Target: the cadherin domain of human protocadherin gamma-C4.

Target sequence: QIRYPVPEESQEGTFVGNVAQDFLLDTDSLSARRLQVAGEVNQRHFRVDLDSGALLIKNPIDREALCGLSASCIVPLEFVTEGPLEMYRAEVEIVDVNDHAPRF

Starting nanobody, numbered sequentially along the chain: QWQLVESGGGLVQAGGSLRLSCTASGFTISGFTMGWYRQTAGNEREWVAWIWTKGKAIYADSVKGRFTISRDNAKNTVYLQMNSLKPEDTAVYYCAAYYGGRSSGYAGFYWGQGTPVTVSS

Predicted structure:
């Protein structure tokens, strides 16, 4: 199961990852199949760009509001396509900015 | 060994232009979403632009209309054309390759070493 690390308070439009690449979806069919994020909480924070398959921040995430004071903030993330109905499961990890180094 | 090497940074007057280059070695960029981040003084790292394998690009609002990302897969190189530069664009600019989460289950990026850009008023 794929996990997407997302820095807390990332601004609108921040690129998180490419769902079409990760789930082997045909980018030419994303609009016709209405690829979208499932669930009200995730739809508030994320959207998918149907031309590229990019997963983007819709509204900045307040880690404390979502996960309280927990040391770990991992949230289910699901995608749905129509015609036929298919579901793809992933997770989002909301990370503290200082925990995410620019190199590995 | 995979590497991303940035070049083209430097000192430029406000209103000027720079073109950054990022050349990959050890892998071919054709299969990867590629992009640029920048980091100003302090800890903040912000997304600048991404370019999809088929050439579509997306940009942060702060650079839209001024910066253009492009790729030349034959040269294994990604570019960032920066026009109408402002002092606020001063940062270290990092190239990134999105390698995704399919192989390890944890979506991630390869990063270059960075190239500094200074825009003077």
């Amino acid at each position: 199961q794929i996990r997407y690390p997302v820095p807390e308070e990332s601004q609108e439009g921040t690129f998180v990852g490419n769902v079409a690449q990760d789930f082997l979806l045909d980018t030419d069919s994303l609009s016709a199949r209405r690829l979208q994020v499932a669930g009200e909480v995730n739809q508030r924070h994320f959207r998918v760009d149907l031309d590229s398959g990019a997963l983007l921040i819709k509204n900045p995430i307040d880690r404390e509001a979502l996960c309280g004071l927990s040391a770990s903030c991992i949230v289910p993330l699901e995608f749905v396509t129509e015609g036929p109905l298919e579901m793809y499961r992933a997770e989002v990890e909301i990370v503290d900015v200082n925990d995410h180094a620019p190199r590995f | 060994q995979w590497q991303l090497v940035e070049s083209g940074g430097g000192l430029v007057q406000a209103g000027g232009s720079l073109r950054l280059s990022c050349t990959a070695s050890g892998f071919t960029i054709s299969g990867f979403t590629m992009g640029w981040y920048r980091q100003t003084a302090g800890n903040e790292r912000e997304w600048v632009a991404w370019i999809w394998t088929k050439g579509k690009a997306i940009y942060a609002d702060s650079v839209k209309g001024r910066f253009t990302i492009s790729r030349d897969n034959a040269k294994n190189t990604v570019y960032l054309q920066m026009n109408s530069l402002k002092p606020e664009d001063t940062a270290v600019y990092y190239c990134a390759a999105y390698y995704g989460g399919r192989s390890s289950g944890y979506a991630g990026f390869y990063w270059g070493q960075g190239t500094p850009v200074t825009v003077s008023s």

All structures and binding effects here are computed estimates, which only experiments could confirm.

## Mutant 1: F32→L

Predicted affinity rises with F32→L in CDR1. The phenylalanine has no steady contact with the target, and the leucine only grazes target Q21, so the contacts do not explain the gain. This mutant becomes the template, the best design so far and the one on which further replacements are made.

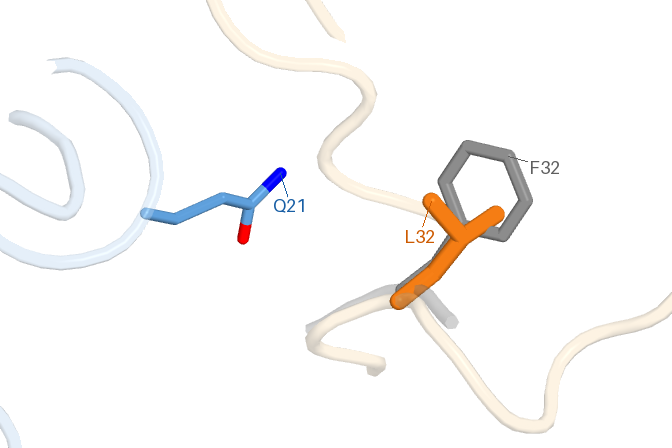
F32→L beside target Q21, with the old side chain gray, the new one orange and target residues blue. The close-ups each come from a single predicted structure, whose polar contacts are dashed; some don't hold up in repeat predictions, and the text doesn't count them.

## Mutant 2: G105→M and A107→L

Together, G105→M and A107→L in CDR3 give a large predicted loss. In the template, both residues form backbone-to-backbone hydrogen bonds with target R3, and A107 rests against target Y4. The mutant cannot be placed reliably on the target. Larger side chains may obstruct this close approach to a target strand, though neither replacement can be singled out.

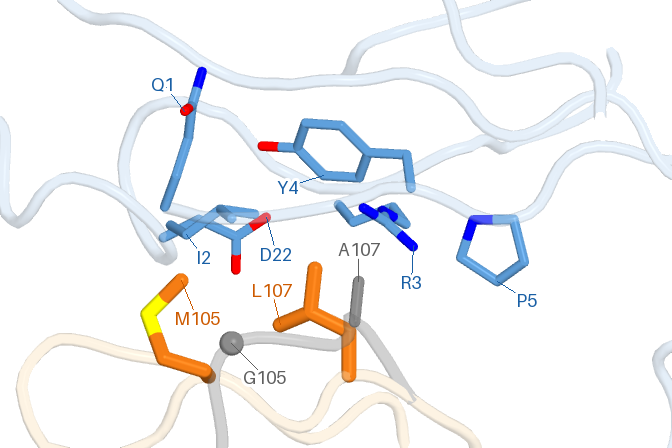
G105→M and A107→L with target Q1 through P5 and D22.

## Mutant 3: R102→Y and F109→Y

The CDR3 pair R102→Y and F109→Y is strongly disfavored by the calculation. Template R102 lies against target D22 and L24, and F109 against target F15. One replacement removes a positive charge near an acid and the other adds a hydroxyl at an aromatic contact, but without a dependable binding geometry the cause is unclear.

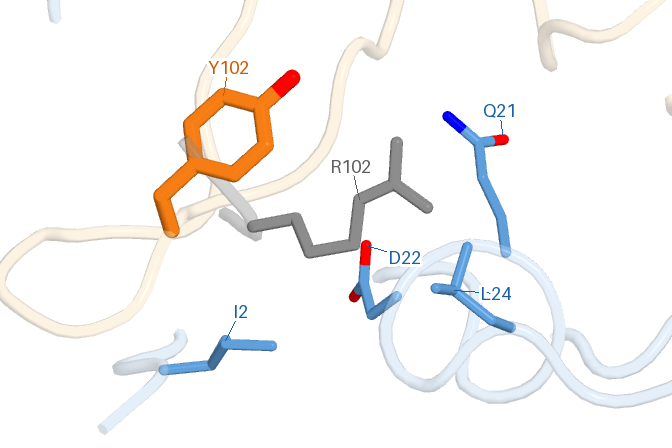
R102→Y with target I2, Q21, D22 and L24.

## Mutant 4: G100→N

With G100→N in CDR3, predicted affinity falls sharply. The glycine only brushes the target's helical Q21 and D22, yet the mutant has no well-defined binding mode. The loop may need glycine's small size or unusual backbone freedom here.

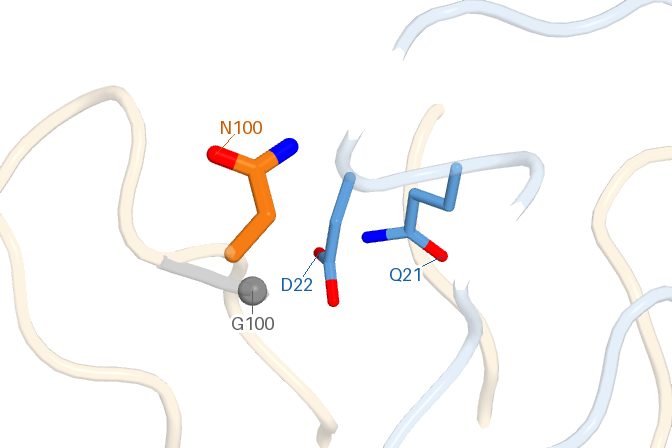
G100→N beside target Q21 and D22.

## Mutant 5: A107→F

A107→F in CDR3 brings a large predicted loss. Alanine fits against target Y4 while its backbone bonds to target R3; with phenylalanine, the binder's placement is uncertain. There is probably too little room for a ring so near the strand.

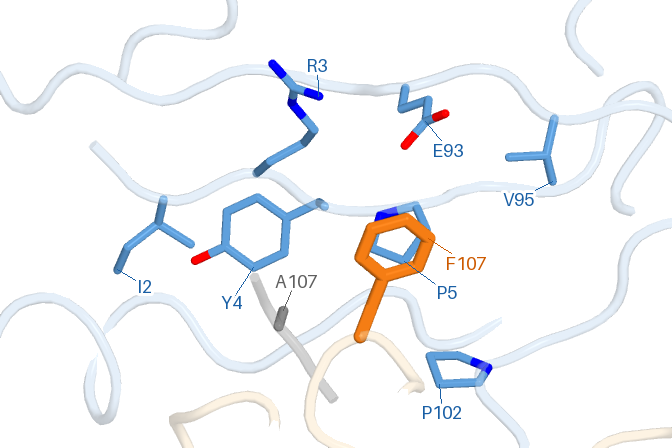
A107→F laid onto the template's pose, with target residues including R3, Y4, P5 and E93.

## Mutant 6: G31→E and Y99→R

Combining G31→E in CDR1 with Y99→R in CDR3 gives a predicted gain. E31 just reaches target Q21, where glycine has no steady contact, and binder position 99 skims the same residue before and after. These marginal contacts neither explain the gain nor show which replacement matters. Both enter the template.

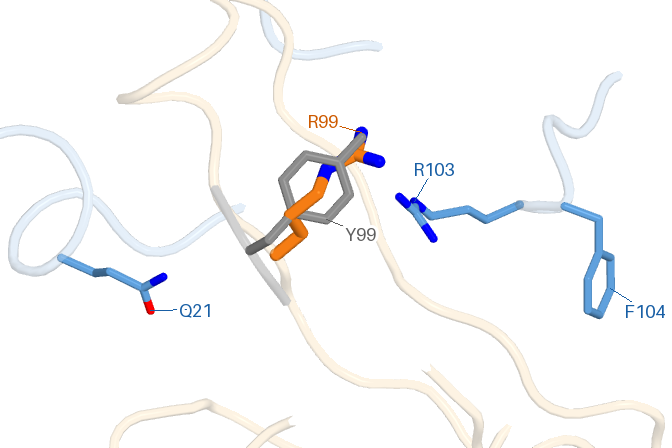
Y99→R with target Q21, R103 and F104.

## Mutant 7: G105→Y

Predicted affinity is lower with G105→Y in CDR3. The backbone hydrogen bond to target R3 survives and the ring meets target Q1, but binder K56 loses its salt bridge to target D49. Accommodating the ring may shift the binder at a cost that the new contact does not repay.

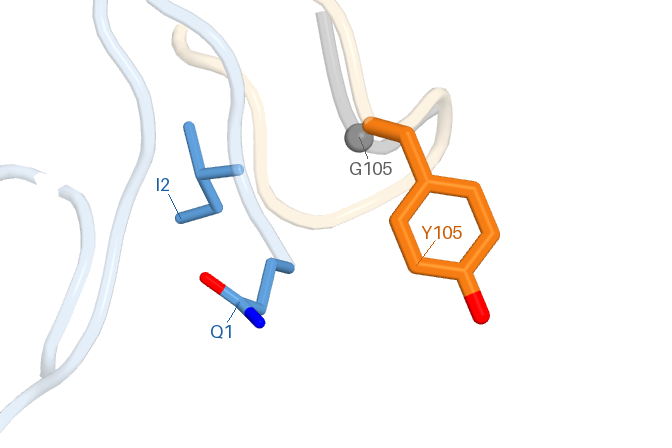
G105→Y beside target Q1 and I2.

## Mutant 8: R102→Y and Y106→R

Predicted affinity falls steeply when R102→Y accompanies Y106→R in CDR3. Binder position 102 exchanges its packing against target D22 and L24 for a faint touch on target I2. R106 keeps the contact with target P5 and turns a hydrogen bond to target E93 into a salt bridge, but no longer lies against target R3. The lost packing, at either site or both, may outweigh the new charge pair.

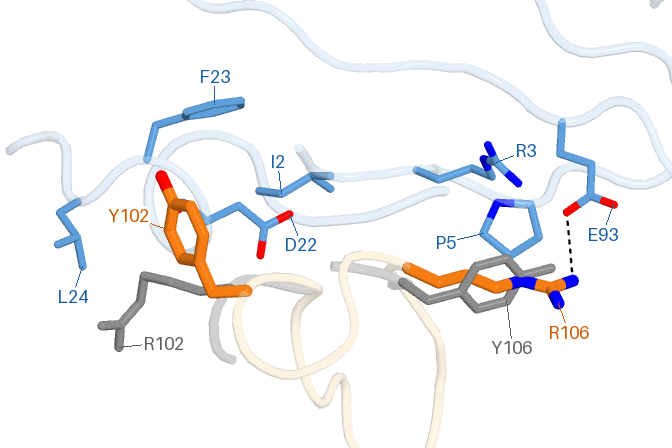
R102→Y and Y106→R with target residues including I2, R3, P5, D22, L24 and E93.

## Mutant 9: Y98→R and G101→I

Y98→R with G101→I, both in CDR3, is heavily disfavored by the calculation. Template Y98 spans target F15, G17, N18, Q21 and D22, hydrogen bonding to the N18 backbone and to D22. The backbone of binder G101 also bonds to that aspartate. No reliable complex emerges for the mutant, which could reflect the missing ring, crowding by isoleucine, or both.

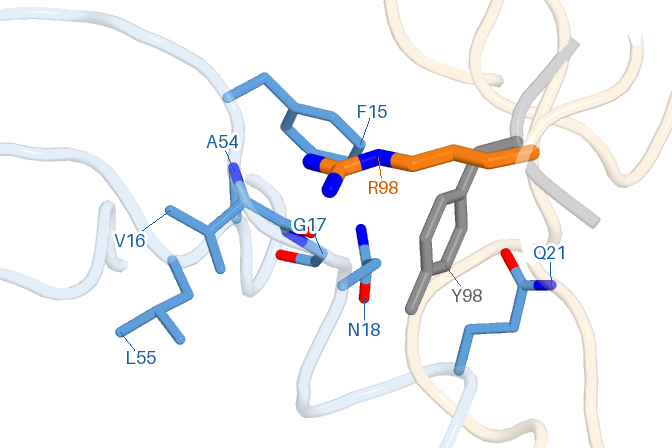
Y98→R laid onto the template's pose, with target residues including F15, G17, N18 and Q21.

## Mutant 10: Y98→Q and R102→N

The CDR3 replacements Y98→Q and R102→N produce a large predicted loss. The binder's position on the target is unresolved. Amides can form hydrogen bonds, but they probably cannot match tyrosine's broad contact around target F15 and N18, or arginine's reach to target D22 and L24.

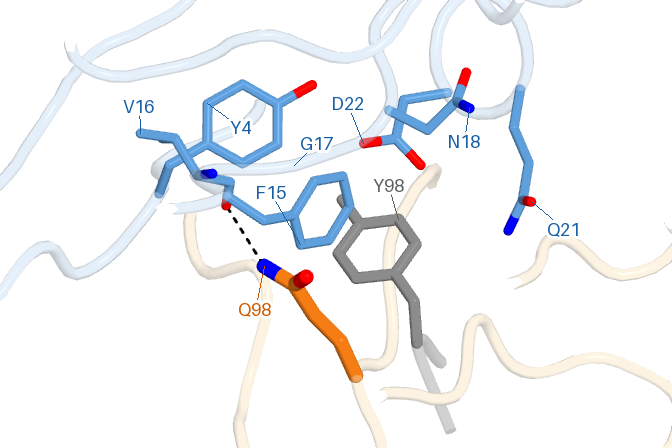
Y98→Q with target residues including F15, N18, Q21 and D22.

## Mutant 11: G101→N

With G101→N alone, predicted affinity is much lower. This CDR3 glycine offers a backbone hydrogen bond to target D22, whereas the mutant yields no trustworthy arrangement. An asparagine side chain may crowd the site or reshape the loop that presents the bond.

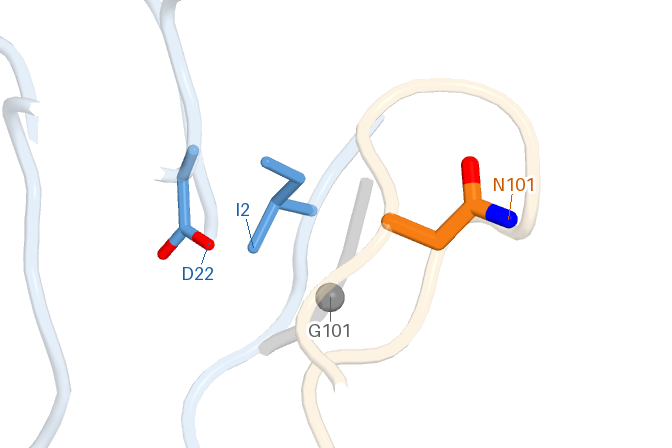
G101→N with target I2 and D22.

## Mutant 12: A107→Y

A107→Y in CDR3 is strongly disfavored by the calculation. As with phenylalanine, alanine's contacts with target R3 and Y4 give way to an uncertain binding mode. The two rings fare alike, which points to size as the problem.

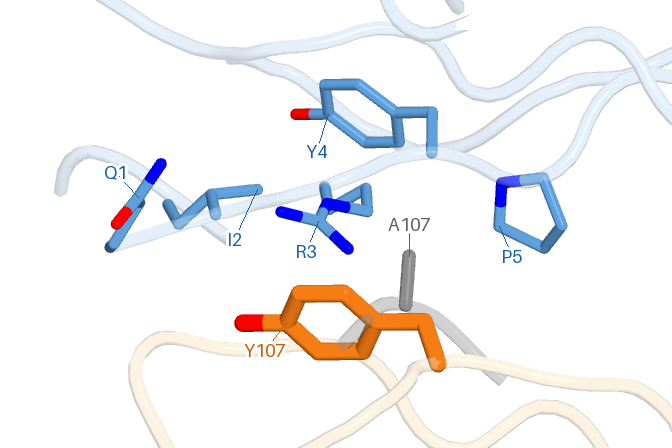
A107→Y beside target Q1 through P5.

## Mutant 13: G101→A and F109→Y

Pairing G101→A with F109→Y in CDR3 gives a predicted loss. A101 keeps the backbone bond to target D22 and adds contact with target I2, while Y109 still sits against target F15. The contacts leave the loss unexplained, and either replacement could be responsible.

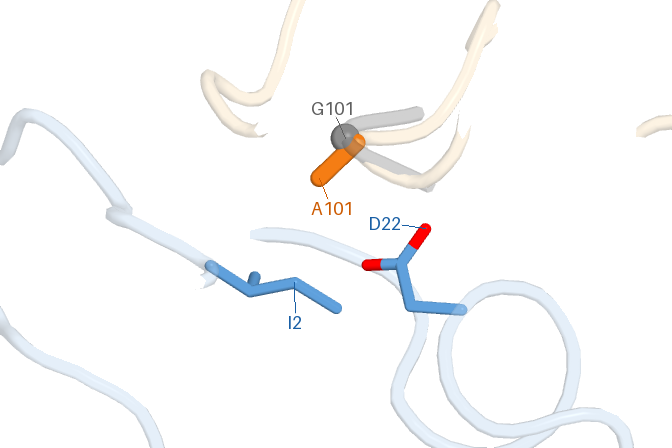
G101→A with target I2 and D22.

## Mutant 14: L32→F and W50→Y

For L32→F in CDR1 plus W50→Y in CDR2, predicted affinity is far lower. Template L32 grazes target Q21 and W50 presses against target F15; the mutant cannot be positioned with confidence. Undoing the replacement in mutant 1 probably costs something, and the smaller ring at binder position 50 may cover target F15 less well.

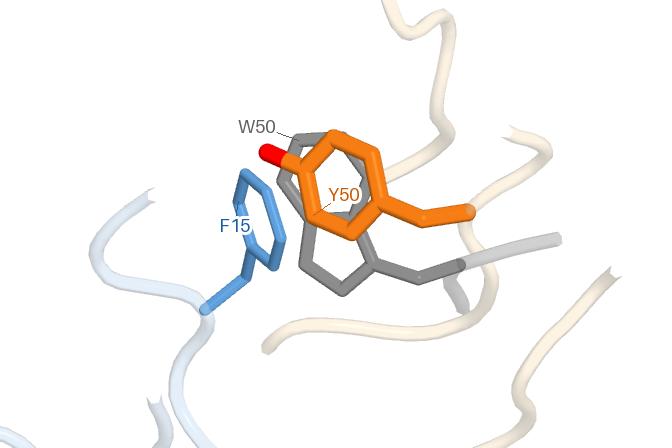
W50→Y beside target F15.

## Mutant 15: W52→N

W52→N in CDR2 is favored by the calculation and joins the template. Tryptophan contacts target F15, S52 and A54 and hydrogen bonds to that serine. Asparagine keeps only target S52, bonding to its backbone.

Nearby contacts rearrange. Binder W47 gains contact with target F15 as binder T33 loses it, and binder K54 gains a salt bridge to target D26. Binder K56 trades its bridges to target D49 and D51 for contact with target S52. This mixed exchange offers no clear explanation, although tryptophan may be too bulky to sit comfortably here.

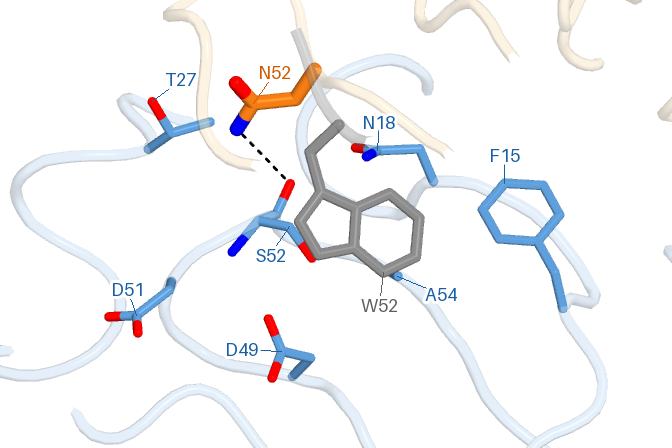
W52→N with target residues including F15, D49, D51, S52 and A54.

## Mutant 16: N52→L

N52→L at the same CDR2 position yields a predicted gain and is carried forward. Leucine gives up the hydrogen bond to target S52 and nestles against target F15, D49 and A54. Binder T33 returns to target F15 while losing hydrogen bonds to target N18 and Q21, and binder W47 and K54 gain bonds to target T14 and T27, respectively. Leucine plausibly restores nonpolar packing without tryptophan's bulk, which would fit the order of all three residues tried.

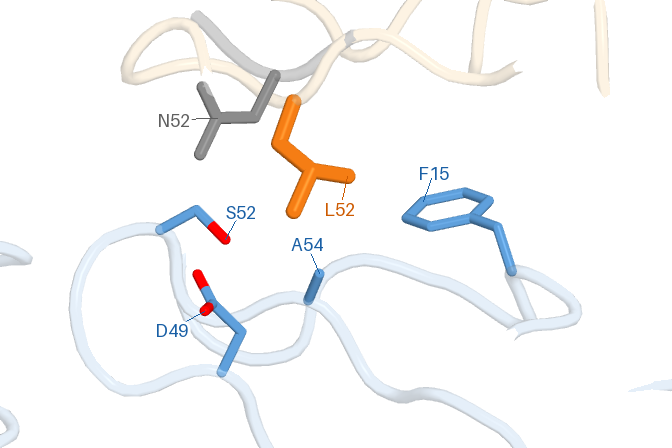
N52→L with target F15, D49, S52 and A54, the old binder laid onto the new pose.

## The resulting design

Mutant 16 is the best design overall. It carries G31→E, F32→L, W52→L and Y99→R, and its predicted affinity is far higher than that of the starting nanobody.

Final sequence: QWQLVESGGGLVQAGGSLRLSCTASGFTISELTMGWYRQTAGNEREWVAWILTKGKAIYADSVKGRFTISRDNAKNTVYLQMNSLKPEDTAVYYCAAYRGGRSSGYAGFYWGQGTPVTVSS

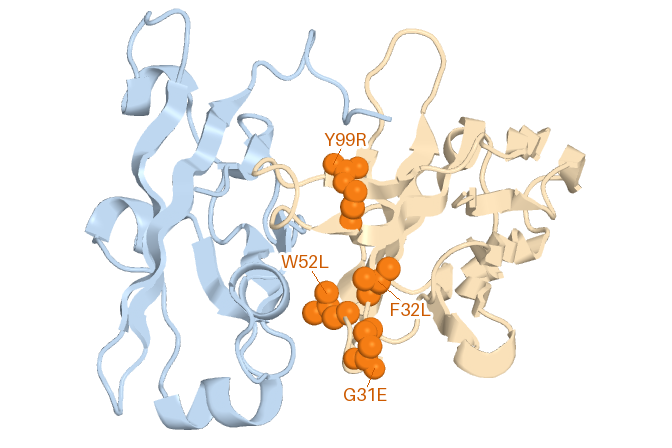
The whole final complex, target pale blue and binder pale orange, with side chains that differ from the start as orange spheres.

## What the target wants from a binder

The predictions favor a largely nonpolar surface around target F15, formed by binder T33, W50, L52, Y98 and F109. At binder position 52, a medium-sized aliphatic side chain does best among those tried. The aromatics W50, Y98 and F109 appear worth keeping, though each is replaced only alongside another residue. Binder W47 and I58 extend the contact over target G13, and framework W111 meets target P102 and F104.

In CDR3, the predictions favor small residues where the backbone approaches the target: G100 and G101 by target D22, and G105 and A107 along target R3. Among them, R102 provides a long side chain that reaches target L24, and Y106 a ring that covers target R3 and P5 while bonding to target E93. In CDR2, the positive K54 and K56 complement target D28 and D49.

The main things to avoid are added bulk at the small CDR3 positions and the exchange of broad packing for an isolated polar contact. An extra salt bridge or side-chain contact does not by itself ensure higher predicted affinity.